# Design review: a nanobody against RNA polymerase subunit omega

The binder covers a mixed surface of DNA-directed RNA polymerase subunit omega from Planctomycetota: helices bearing leucines and charged side chains, and a neighbouring loop whose backbone is open to hydrogen bonding.

Target sequence: MIEHKMKIEDAIRKAGGRFKLTTLIQKRLQELNKGAPSLVEMPGRAMIDVVLEEILQDKIQLVTDEELKNSLLQG

Starting nanobody sequence: QVQLQESGGGLVQPGGSLRLSCAASGTRGIIYPKGWYRQAPGKERELVASINVGGSTKYAESVEGRFTISRDNVKNTLYLQMNSLKPEDTAMYYCRDYSWSSWGQGTQVTVSS

Computed backbone of the complex, before any changes:
């Protein structure tokens, strides 16, 4: 239980905030539902647990708002 | 789906350098792990270098210290800087986005005097 809370807090940090974590999860779940392969080995686990582990293992991330703003200013 | 286009290959002398690029189209705002592979005639395709979303890199032993993988997450572009090239590096080079892309056409690197 404490491990789960720490994992979620780490995922929030890696995604850049709770709202961005939710956005990343939603986008990734849509891809998995369409047949994208899982990037982690977690047989029998719910898709949301798979996505959280993908984030924790640095398998996926959103492009940050700062990266996007910098690209638009240069572009 | 994501489509990949490799470029930057060519003919170069031993000891020379090349920089390969891989442009991905159809991005969805998610960054995935990426890598470079190569295939010489009559050999199996092999992993050359990879980079995870956090920026950690791995290299095949045969290229470590000579090749450098890098990326631009906004442009969704992957690079391979190849220094101190040897004839053994002659191969077709392919990039891969580990999500669900197919192989691209590749870019030929030929190291010969």
């Amino acid at each position: 239980m404490i491990e789960h809370k720490m994992k979620i807090e780490d995922a929030i940090r890696k995604a850049g905030g709770r709202f961005k974590l939710t956005t990343l999860i939603q986008k990734r779940l849509q891809e998995l539902n369409k047949g994208a392969p899982s990037l982690v080995e977690m047989p029998g686990r719910a898709m949301i647990d798979v996505v959280l582990e993908e984030i924790l293992q640095d398998k996926i991330q959103l492009v940050t708002d700062e990266e996007l703003k910098n690209s638009l200013l240069q572009g | 789906q994501v489509q990949l286009q490799e470029s930057g290959g060519g003919l170069v002398q031993p000891g020379g350098s090349l920089r390969l690029s891989c442009a991905a189209s159809g991005t969805r705002g998610i960054i995935y792990p990426k890598g470079w592979y190569r295939q010489a005639p009559g050999k199996e395709r092999e992993l050359v270098a990879s980079i995870n979303v956090g920026g950690s890199t791995k290299y095949a032993e045969s290229v470590e210290g000579r090749f450098t993988i890098s990326r631009d997450n906004v442009k969704n572009t992957l690079y391979l800087q190849m220094n101190s090239l040897k004839p053994e590096d002659t191969a077709m080079y392919y990039c891969r986005d580990y999500s669900w892309s197919s192989w691209g056409q590749g870019t030929q690197v030929t190291v010969s005097s």

Numbering runs sequentially along each chain and follows no antibody scheme. The binder's CDR1 lies along the target loop from Lys59 to Val63 and reaches the helical residues Leu24, Lys27, Arg28 and Glu31. CDR2 meets the same loop around target Asp58, CDR3 sits near target Pro37, and framework Val74 rests on target Glu67 and Ser71.

All structures and binding effects here come from computation, not measurement. Each candidate is made from the best design so far, called the parent, and compared with it.

## 1. I30N

Binder Ile30, in CDR1, nestles among target Leu24, Lys27, Arg28 and Ile60. With I30N, the candidate is predicted to underperform the parent. No reliable pose emerges, so its contacts are unknown. A polar amide probably suits this site poorly, since it is lined by hydrophobic residues and the carbon stems of lysine and arginine.

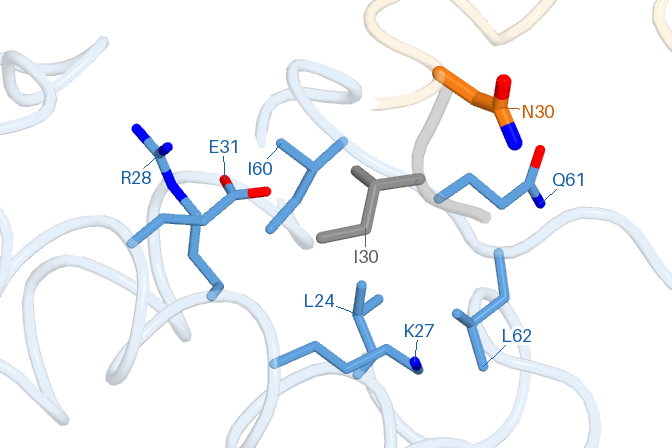
I30N overlaid on the parent's pose, with the old side chain gray, the new one orange and target residues, including Leu24, Lys27, Arg28 and Ile60, blue. Here and below, any dashes link polar atoms that lie close in one sampled model; the text goes by what most predictions agree on, which may be fewer bonds.

## 2. S99E

Binder Ser99, in CDR3, only grazes target Pro37. The modelled interface with S99E is likely about equal to that of the parent, which stays. Glu99 finds no lasting partner, although binder Tyr98 now leans on target Leu39. The added charge probably sits too far out to matter.

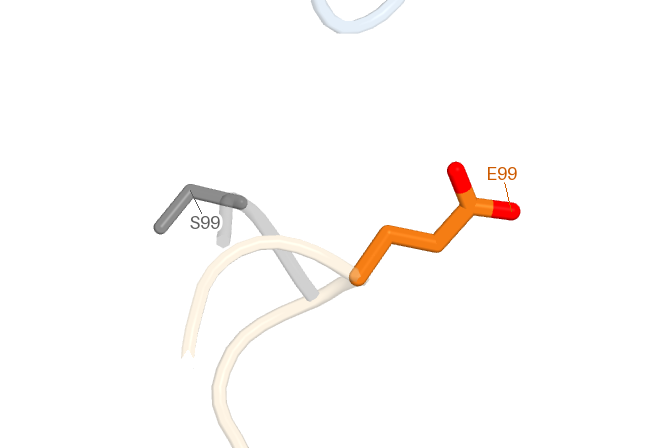
S99E, with the parent overlaid on the new pose and no target residue near enough to draw.

## 3. I31Q+Y32E

In CDR1, binder Ile31 makes a backbone hydrogen bond with target Gln61 and lies against Gln61, Leu62 and Val63. Binder Tyr32 hydrogen-bonds to target Glu31 and touches Leu39 and Ile60. Prediction places I31Q+Y32E below the parent, with no dependable pose. Lost hydrophobic contact and repulsion from target Glu31 are both plausible, but the two changes cannot be separated.

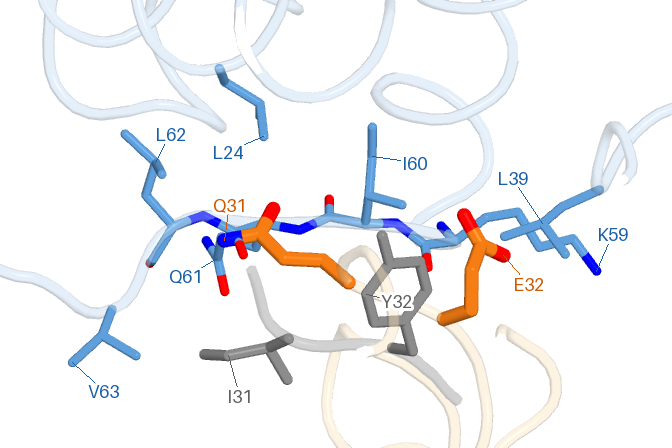
I31Q+Y32E overlaid on the parent's pose, beside target Leu39, Ile60, Gln61, Leu62 and Val63.

## 4. Y32R

This change replaces the binder tyrosine that spans target Glu31, Leu39 and Ile60. Predicted binding after Y32R is about the same, and the parent stays. Arg32 forms a salt bridge with target Glu31, while binder Thr27 gains contact with target Lys27. These gains may offset the loss of the ring's packing.

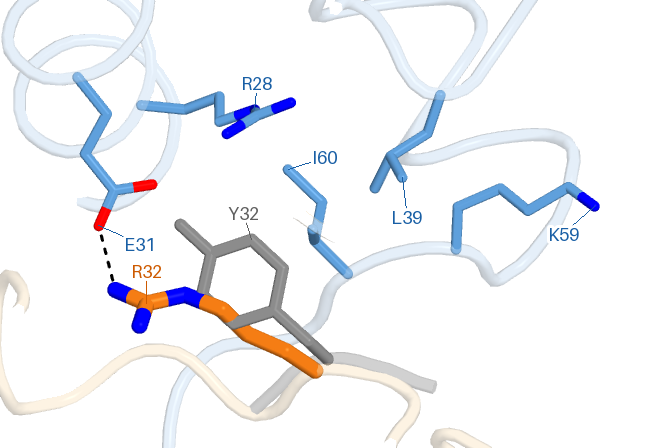
Y32R beside target Arg28, Glu31, Leu39 and Ile60.

## 5. Y32P

Proline now takes the place of binder Tyr32, the partner of target Glu31, Leu39 and Ile60. Set against the parent, Y32P is expected to underperform. Its placement on the target is uncertain. Proline offers target Glu31 no hydrogen-bond donor, and its ring may also distort CDR1.

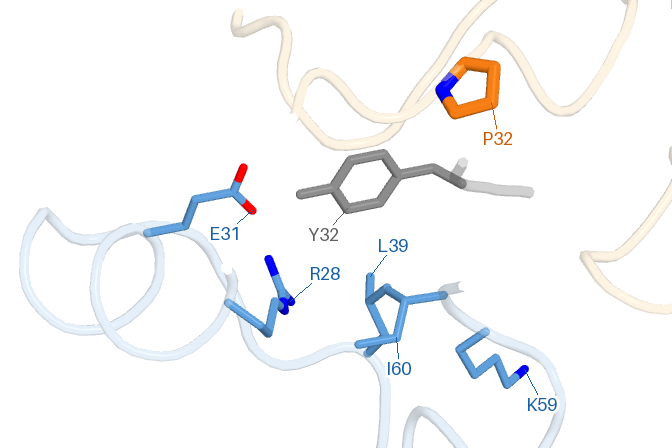
Y32P overlaid on the parent's pose, near target Glu31, Leu39 and Ile60.

## 6. G29A+Y32R

Binder Gly29, in CDR1, bonds backbone to backbone with target Val63, while Tyr32 meets target Glu31, Leu39 and Ile60. The computed interface for G29A+Y32R is likely on a par with the parent's, and neither change is kept.

Ala29 retains the backbone bond and touches target Lys27, and binder Thr27 hydrogen-bonds to target Glu31. Arg32 again pairs with Glu31 but also lies close to the positive charge of target Arg28. Gains and costs may cancel.

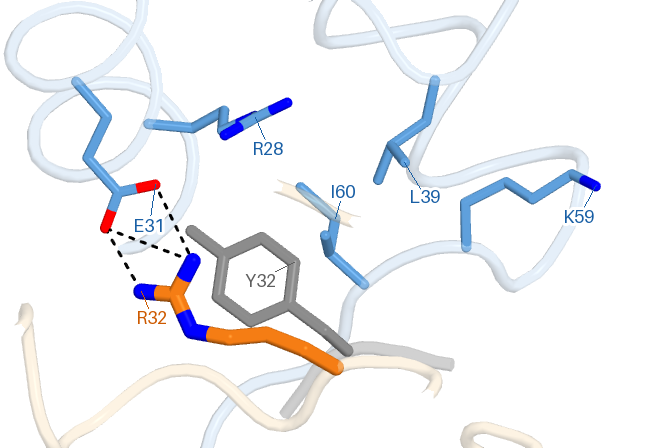
The Y32R change of this pair, near target Arg28, Glu31, Leu39 and Ile60.

## 7. S99T

This change adds a methyl group to binder Ser99, which brushes target Pro37. The calculation puts S99T roughly level with the parent, which stays. Binder Thr99 and Tyr98 both reach target Leu39, but extra contact at this edge appears to be worth little.

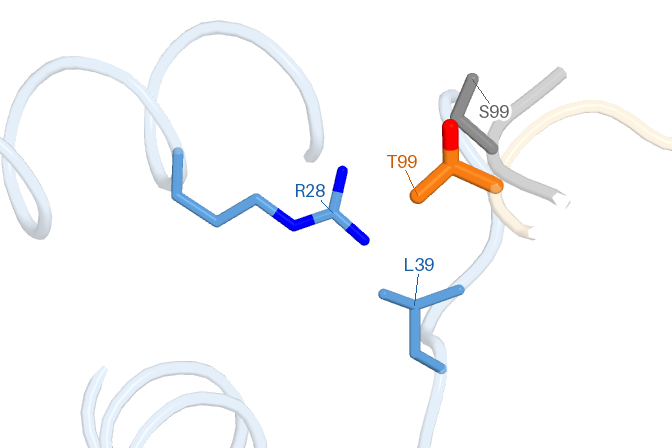
S99T near target Arg28 and Leu39.

## 8. I30L

Binder Ile30, seated against target Leu24, Lys27, Arg28 and Ile60, becomes its isomer leucine. Modelled binding after I30L is about the same, so isoleucine remains. Leu30 rests on target Lys27 and Glu31. Alongside I30N, this suggests that hydrophobic character matters more here than exact shape.

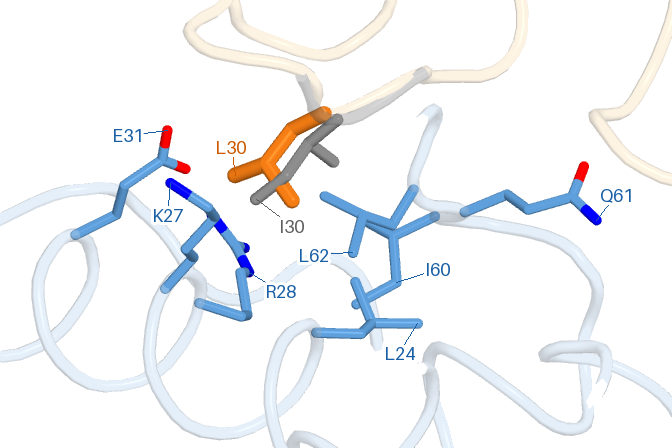
I30L among target Leu24, Lys27, Arg28, Glu31 and Ile60.

## 9. I30N+P33Q

Binder Ile30 sits between the target helix and Ile60, and binder Pro33, also in CDR1, lies against target Lys59. The pair I30N+P33Q is predicted to fall short of the parent and yields no trustworthy pose. I30N is unfavorable alone and could account for this, leaving the effect of P33Q unknown.

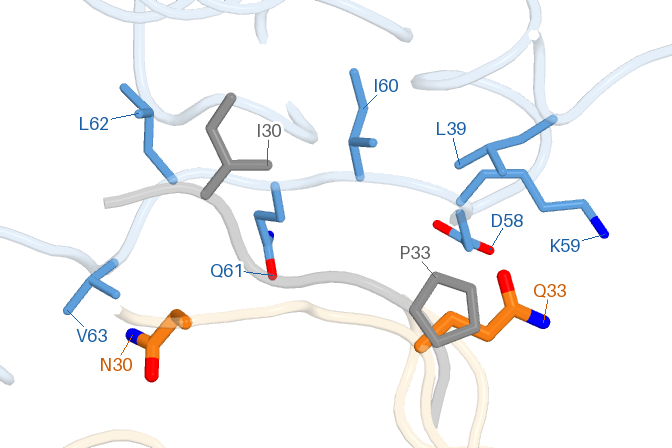
I30N+P33Q overlaid on the parent's pose, with target Leu39 and the loop from Asp58 to Val63.

## 10. P33W

A large aromatic side chain replaces binder Pro33 at its contact with target Lys59. The modelled interface with P33W is likely worse than the parent's. No pose is firm enough to give contacts. Tryptophan may be too bulky, or CDR1 may need proline's backbone restraint.

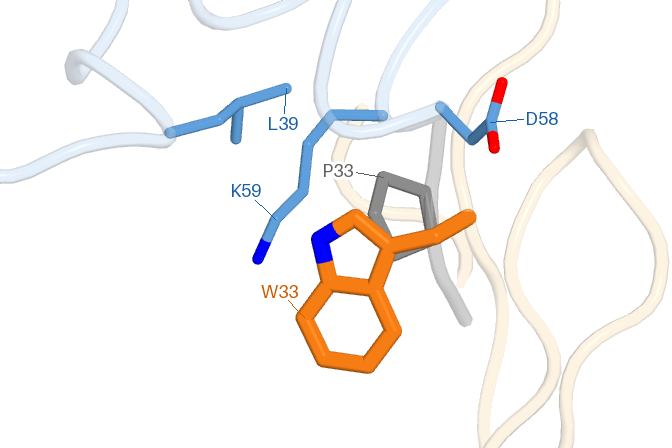
P33W near target Leu39, Asp58 and Lys59.

## 11. K34M

Binder Lys34, in CDR1, has no stable contact with the target. Prediction places K34M above the parent, and this candidate becomes the new parent. Met34 makes no stable contact either, and binder Tyr32 loses touch with target Leu39, so contacts do not explain the gain. An uncharged side chain may support the loop better from within the nanobody.

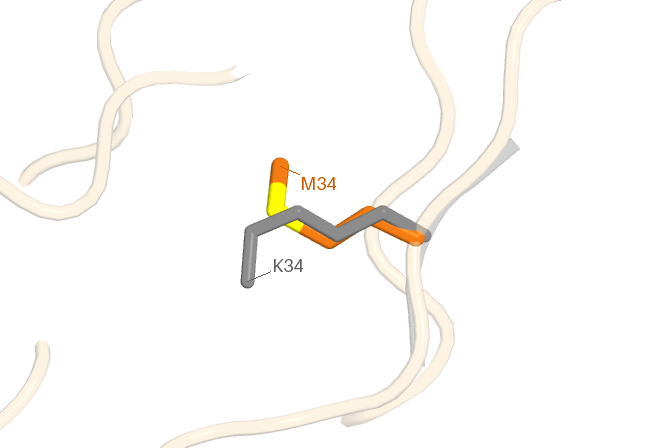
K34M, with no target residue close enough to show.

## 12. T57A

Binder Thr57, in CDR2, has no lasting partner on the target. Predicted binding after T57A is much stronger, and the change joins K34M in the parent.

Ala57 also lacks a target partner. Elsewhere, binder Asn52 settles against target Asp58, while binder Asn73 loses its hydrogen bond and packing with target Glu67. CDR2 may seat differently, though these shifts do not clearly explain so large a gain.

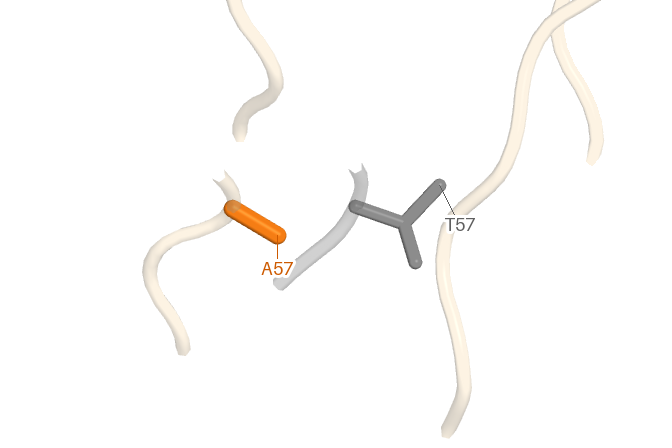
T57A, with no target residue within drawing range.

## 13. Y32Q+P33H

In this parent, binder Tyr32 bonds to target Glu31 and touches Ile60, while binder Pro33 meets target Lys59. Together, Y32Q+P33H is predicted to underperform the parent by a wide margin. No reliable pose results. Losing aromatic packing, loop stiffness or both could be responsible.

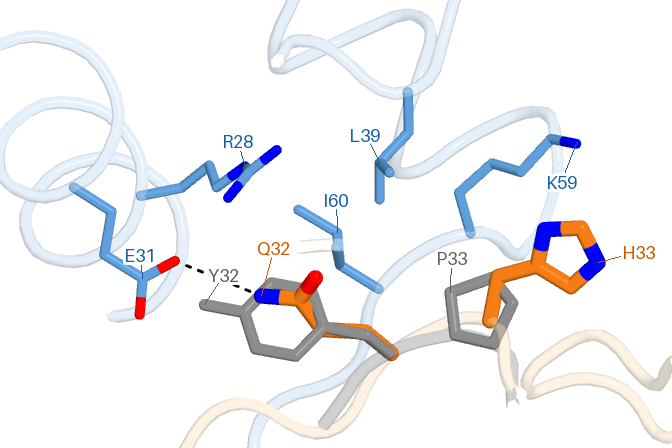
Y32Q+P33H near target Glu31, Leu39, Lys59 and Ile60.

## 14. P33D

This change puts a negative charge where binder Pro33 rests on target Lys59. The computed interface for P33D is likely far worse than the parent's.

Asp33 keeps that contact and adds both a salt bridge and a backbone hydrogen bond to Lys59, but binder Ile31 loses contact with target Val63. Proline's shaping of CDR1 probably outweighs the added polar bonds, a reading that also fits P33W.

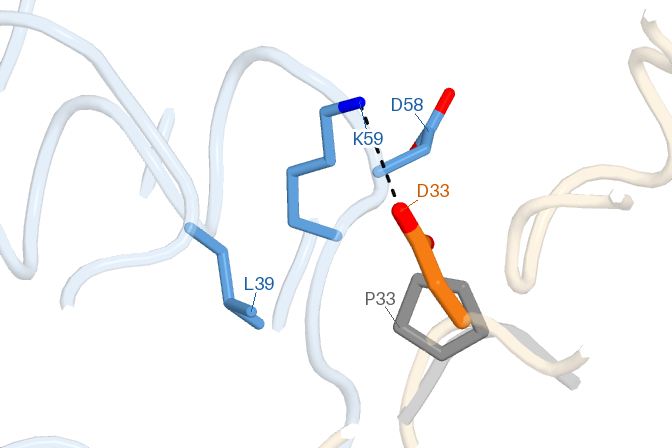
P33D beside target Leu39, Asp58 and Lys59.

## 15. G54P

Binder Gly54, in CDR2, lightly brushes target Asp58. The calculation places G54P below the parent.

Pro54 presses on Asp58, but binder Asn52 loses its contact with that residue and Val53 its backbone bond to it. Binder Ile30 also leaves target Arg28. New contacts from binder Ile31 to target Leu62 and binder Asn73 to target Glu67 apparently do not compensate. Proline may block a CDR2 conformation that glycine allows.

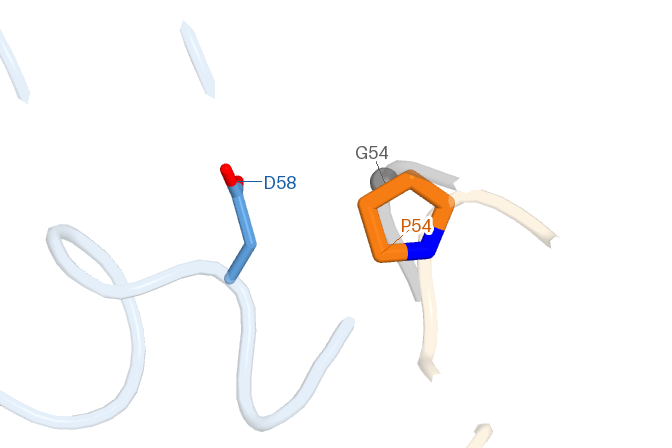
G54P beside target Asp58.

## 16. S99G+W100F

In CDR3, binder Ser99 skims target Pro37, and Trp100 lies on target Gly35 and Ala36. Binding after S99G+W100F is predicted to be stronger, and both changes are kept.

Neither new residue holds a stable target contact, but binder Tyr32 regains target Leu39. A smaller, more flexible CDR3 may let CDR1 settle, although neither change can be credited alone.

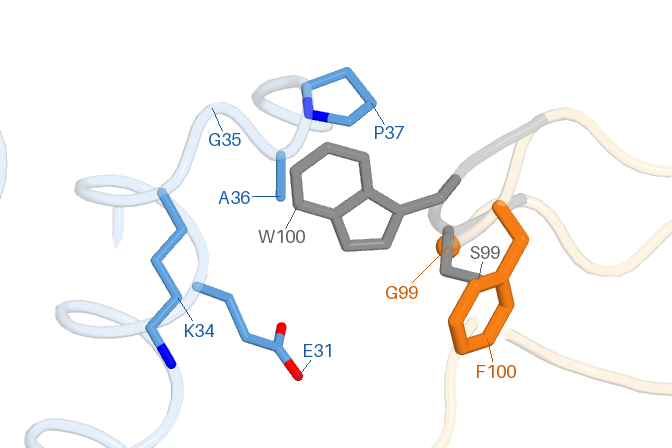
S99G+W100F near target Glu31, Lys34, Gly35, Ala36 and Pro37.

## The resulting design and what the target favors

The best design carries K34M+T57A+S99G+W100F. It is predicted to bind far better than the starting nanobody, with a confidently modelled interface.

Final sequence: QVQLQESGGGLVQPGGSLRLSCAASGTRGIIYPMGWYRQAPGKERELVASINVGGSAKYAESVEGRFTISRDNVKNTLYLQMNSLKPEDTAMYYCRDYGFSSWGQGTQVTVSS

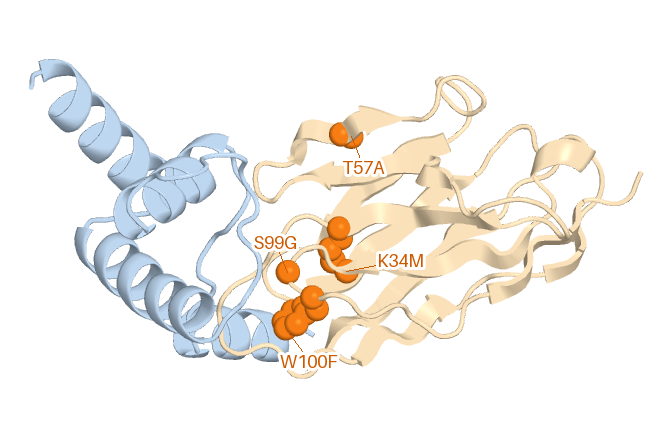
The whole final complex, with the target pale blue, the binder pale orange and the side chains changed by K34M+T57A+S99G+W100F as orange spheres.

The predictions favor a binder that holds the target loop by its backbone, with hydrogen bonds from binder Gly29, Ile31 and Val53 to target Val63, Gln61 and Asp58, respectively. Binder Ile31 and Val53 add hydrophobic packing along that loop, Asn52 touches target Asp58, and Val74 now rests on target Leu68.

In the binder's CDR1, they favor an aliphatic side chain at position 30, tyrosine or arginine at 32 to reach target Glu31, and proline at 33. They disfavor asparagine at 30, proline at 32 or 54, the polar pair I31Q+Y32E, and replacing Pro33 even for a salt bridge.

The predicted gains come from residues with no stable target contact of their own: methionine at 34, alanine at 57, and glycine with phenylalanine at 99 and 100. On this surface, the predictions favor preserving the central contacts and adjusting the residues around them.